Scientist: The target is archaeal 50S ribosomal protein L23: MVSNKKYKGSKHVLSMKSLIPSHREKRRYLLLKGKDLKKNFTNAIKEFVGILGLSEASPMWVKENIVSVNRKSLDKVKASLAIYSEKIELIKVSGTLKSLN

The starting nanobody is: QVQLQESGGGLVQAGGSLRLSCAASGSHDWNTSGGWYRQAPGKQRELVAVISPRNVFLADSVKGRFTISRDNAKNTVYLQMDSLRPEDTAVYYCNARFWHRLRPMYWGQGTQVTVSS

Colleague: Structures and binding changes are computed, not measured, reflecting how a model judges each variant's interface.

Scientist: Numbering sequentially along each chain, what does S52R in the binder's CDR2 do?

Colleague: The mutant is predicted to bind far more weakly. S52 rests against the target's I83, whereas the arginine version has no reliable placement. A long, charged side chain probably fits badly beside that hydrophobic residue.

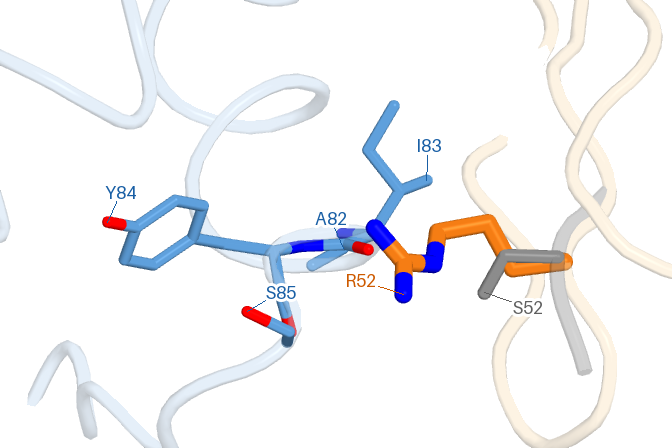
S52R overlaid on the parent's pose, with the old side chain gray, the new one orange, and target residues A82, I83, Y84 and S85 blue. The close-ups each come from a single predicted structure, whose polar contacts are dashed; the text counts only contacts that most of the models share.

Scientist: And S52K?

Colleague: It is a poorer predicted binder, so serine stays. The pose is again uncertain, and lysine may bring the same excess length and charge to the target's I83.

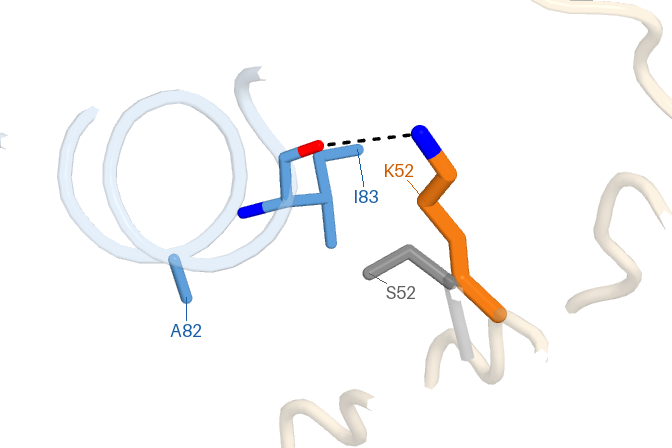
S52K beside target residues A82 and I83.

Scientist: What about F57D, also in CDR2?

Colleague: That is expected to reduce affinity sharply. The parent's ring lies against D75, K78 and A79 on a target helix, while the mutant finds no convincing pose. Aspartate removes the broad packing surface and may also repel D75.

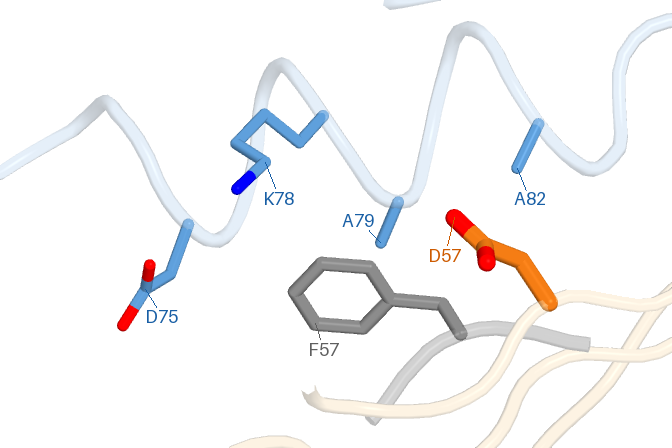
F57D with target residues D75, K78, A79 and A82.

Scientist: How does F57N fare?

Colleague: It is computed to be strongly unfavorable, with no dependable pose, so F57 remains. Since asparagine is neutral, losing the ring is a likelier shared cause than charge.

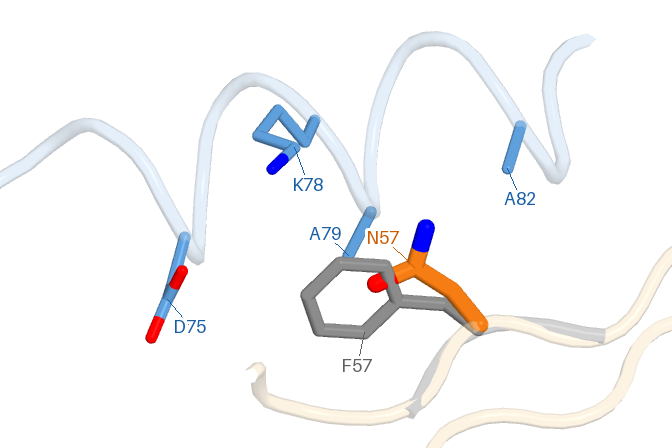
F57N overlaid on the parent's pose, near target residues D75, K78, A79 and A82.

Scientist: Suppose CDR2 takes R54G and A59L together?

Colleague: Predicted binding is about the same, and neither is kept. R54 only grazes the target's I83, and glycine makes no lasting contact. Position 59 just brushes the target's D75 as either alanine or leucine. Both look peripheral here, although the binder's S52 also loses its packing against I83.

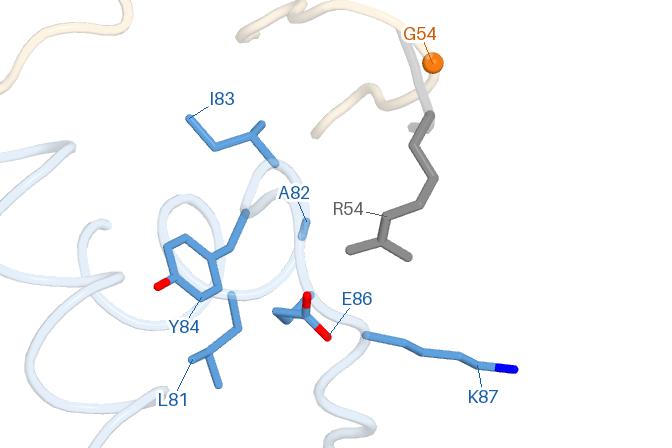
R54G near target residues including A82, I83 and Y84.

Scientist: What happens with S52F plus R97N in CDR3?

Colleague: This mutant is much less likely to bind, by the model, and cannot be placed reliably. In the parent, R97 hydrogen-bonds to the backbone of the target's E47 and F48 and leans on F48. Asparagine may be too short for that, or phenylalanine may crowd the target's I83; the pair doesn't separate those possibilities.

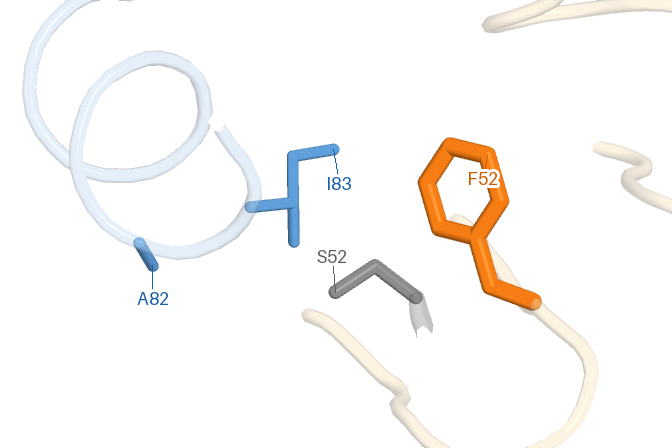
S52F beside target residues A82 and I83.

Scientist: And R97K alone?

Colleague: Expected affinity is essentially unchanged, so the parent keeps arginine. Lysine retains the packing on the target's F48 and the hydrogen bond to E47's backbone, losing the one to F48. A long, positive side chain seems able to serve without both bonds.

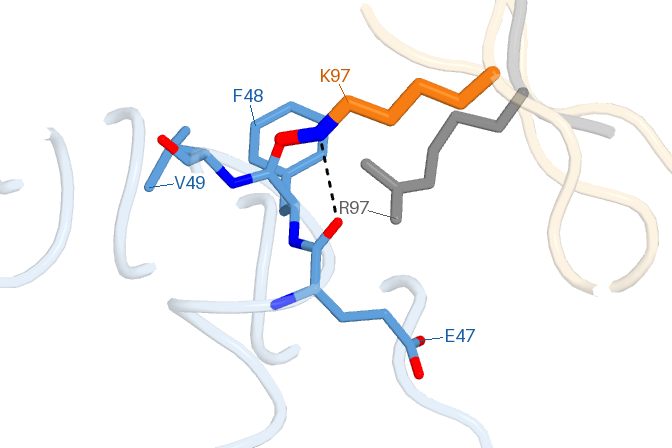
R97K with target residues E47, F48 and V49.

Scientist: What do R54D and F57Q do together?

Colleague: They are predicted to weaken binding, and the pose becomes uncertain. R54 has little contact with the target's I83 to lose, so removing F57's ring from the helix is the more plausible cause, though aspartate may contribute.

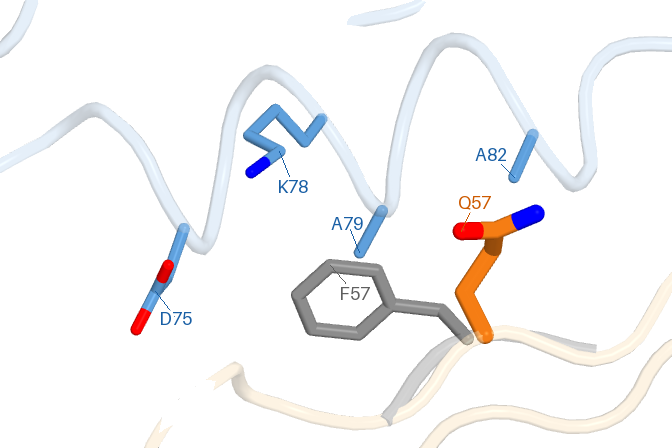
F57Q overlaid on the parent's pose, near target residues D75, K78, A79 and A82.

Scientist: How about S33P in CDR1 with F57W?

Colleague: That mutant is a better predicted binder and becomes the parent. Proline sits against the target's I83, which serine only skims. Tryptophan keeps the contacts with D75, K78 and A79 and extends along the helix to A82. Both plausibly bury more nonpolar surface, but neither can take the credit alone.

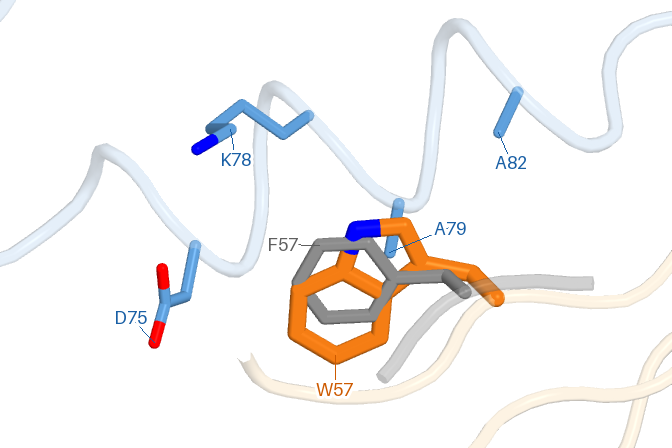
F57W with target residues D75, K78, A79 and A82.

Scientist: What does S52R do in this parent?

Colleague: It is again expected to reduce affinity greatly. Serine's contact with the target's I83 gives way to an unreliable pose, suggesting that P33 and W57 make no extra room for arginine.

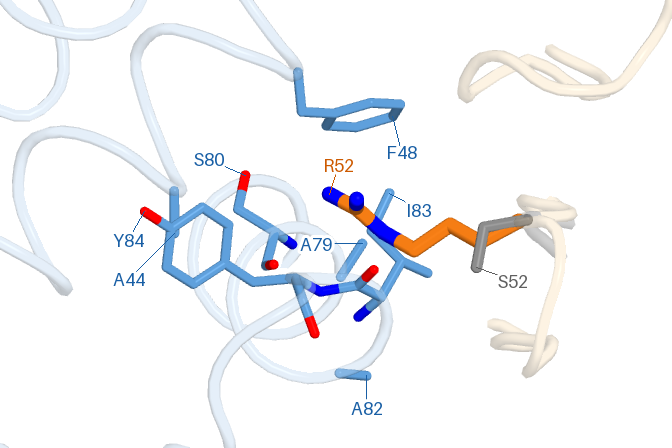
S52R overlaid on the parent's pose, among target residues including F48, A82 and I83.

Scientist: And S52R combined with T32K in CDR1?

Colleague: The pair is computed to be highly unfavorable, with no trustworthy placement, and is dropped. T32 has no consistent target contact to lose, and S52R alone is enough to produce such a decline.

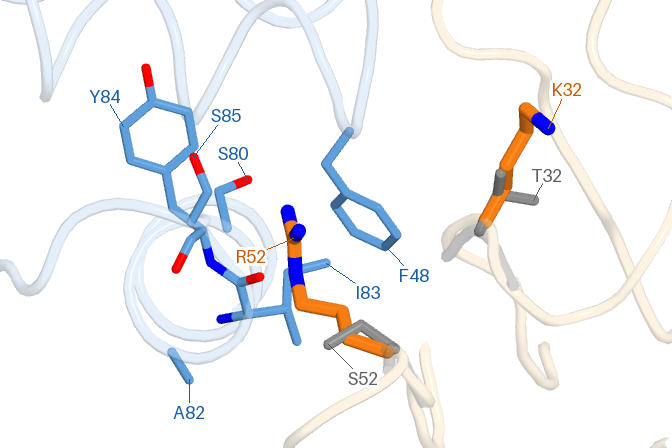
S52R and T32K overlaid on the parent's pose, with target residues including F48, A82 and I83.

Scientist: What about R103Q in CDR3?

Colleague: By the model, it is about as likely to bind as the parent, which stays. Neither side chain holds a contact with the target, which fits the lack of change.

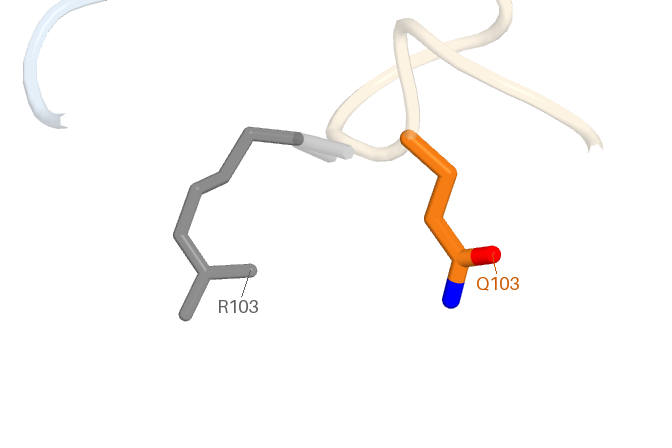
R103Q with the parent overlaid on the mutant's pose and no target residue near enough to draw.

Scientist: How do G34M in CDR1 and M105E in CDR3 fare?

Colleague: Together they are expected to enhance affinity, and both carry forward. Neither position touches the target consistently before or after, so their contacts don't explain the gain.

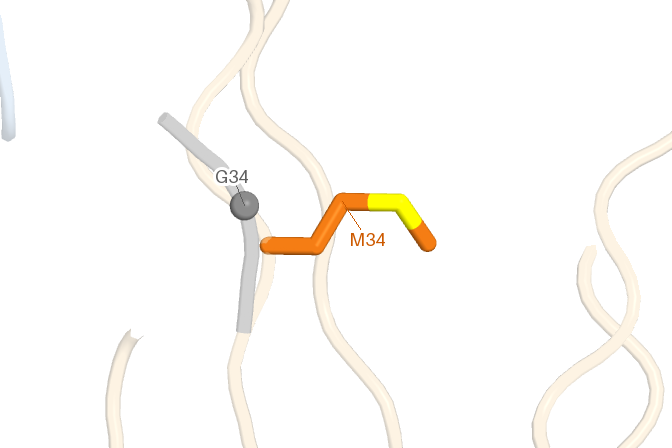
G34M, with no target residue near enough to draw.

Scientist: What follows from R54F with R97F?

Colleague: The mutant is a poorer predicted binder, so both arginines stay. In this parent, R54 forms a salt bridge with the target's E47 and lies against S85; phenylalanine touches Y84 and S85 but cannot form the bridge. At 97, phenylalanine still meets the target's F48 but loses the hydrogen bond to its backbone and the contact with V49. These losses may outweigh a new hydrogen bond from the binder's S52 to the target's I83 backbone.

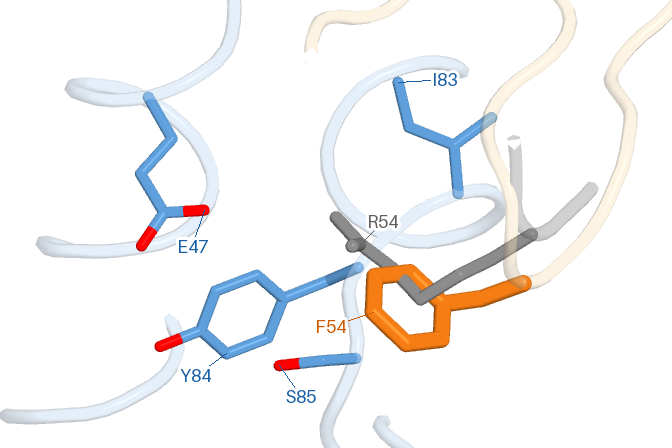
R54F with target residues E47, I83, Y84 and S85.

Scientist: And R54G with W57L?

Colleague: Binding is predicted to be far weaker, and no pose is convincing. Glycine cannot reach the target's E47 or S85, and leucine, though hydrophobic, probably covers less of the helix than tryptophan. Either loss could matter.

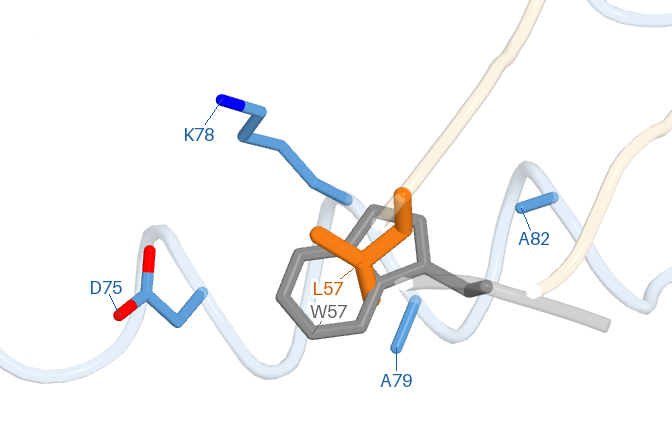
W57L with target residues D75, K78, A79 and A82.

Scientist: What about P33N and W57S?

Colleague: They make a much poorer predicted binder and are set aside. P33 touches the target's F48 and I83, but asparagine keeps only I83. Of tryptophan's helix contacts, serine keeps only A79. Elsewhere, the binder's V50, N55 and D60 gain contacts while L47, R54 and R97 lose some, a rearrangement that apparently cannot replace the lost packing.

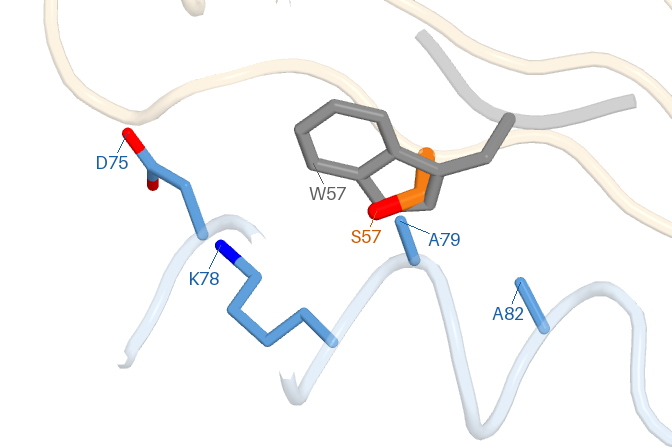
W57S with target residues D75, K78, A79 and A82.

Scientist: What does W99L in CDR3 do?

Colleague: The mutant is predicted to bind more tightly and becomes the parent. Tryptophan hardly meets the target's E47, whereas leucine settles against it. The smaller, branched side chain may fit more easily along the nonpolar part of that glutamate.

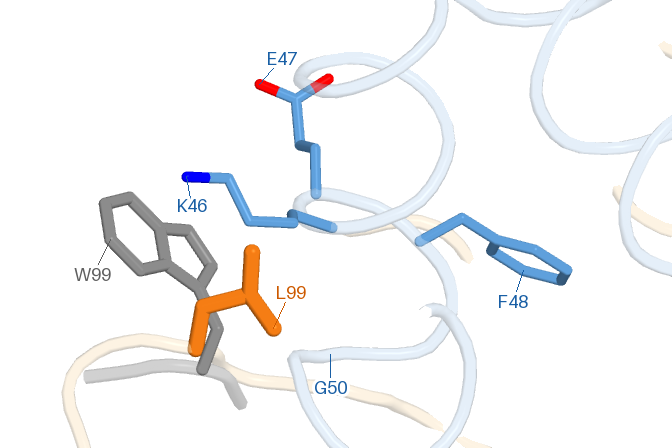
W99L with target residues K46, E47, F48 and G50.

Scientist: Which design is best overall?

Colleague: The one carrying S33P, G34M, F57W, W99L and M105E. It is a far better predicted binder than the start, though confidence in its modelled interface is moderate. Its sequence is: QVQLQESGGGLVQAGGSLRLSCAASGSHDWNTPMGWYRQAPGKQRELVAVISPRNVWLADSVKGRFTISRDNAKNTVYLQMDSLRPEDTAVYYCNARFLHRLRPEYWGQGTQVTVSS

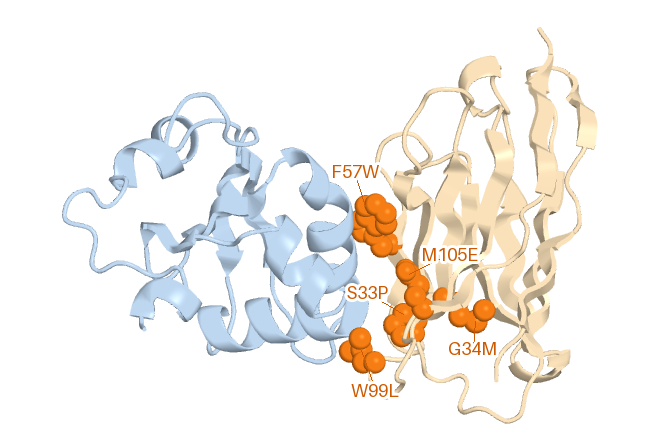
The final complex, with the target pale blue, the binder pale orange, and side chains that differ from the start as orange spheres.

Scientist: So what does this target want from a binder?

Colleague: The predictions favor nonpolar cover over the target's F48 and I83, supplied by the binder's P33 and V50, with framework L47 against F48 and K76. They also favor a large aromatic at 57, spanning the target helix from D75 to A82. Nearby, the binder's N55 hydrogen-bonds to A82's backbone and D60 pairs with K78, though neither is varied.

Position 52 appears to need something small, like serine. At 97, arginine or lysine can reach the target's F48, and the final R97 lies against F48 and V49 without its earlier hydrogen bonds. Leucine suits 99, beside the target's E47. M34 and E105 are favored as a pair, for unclear reasons.

The predictions argue against bulky or long, charged residues at 52, polar replacements for the ring at 57, and exchanging both R54 and R97 for phenylalanine.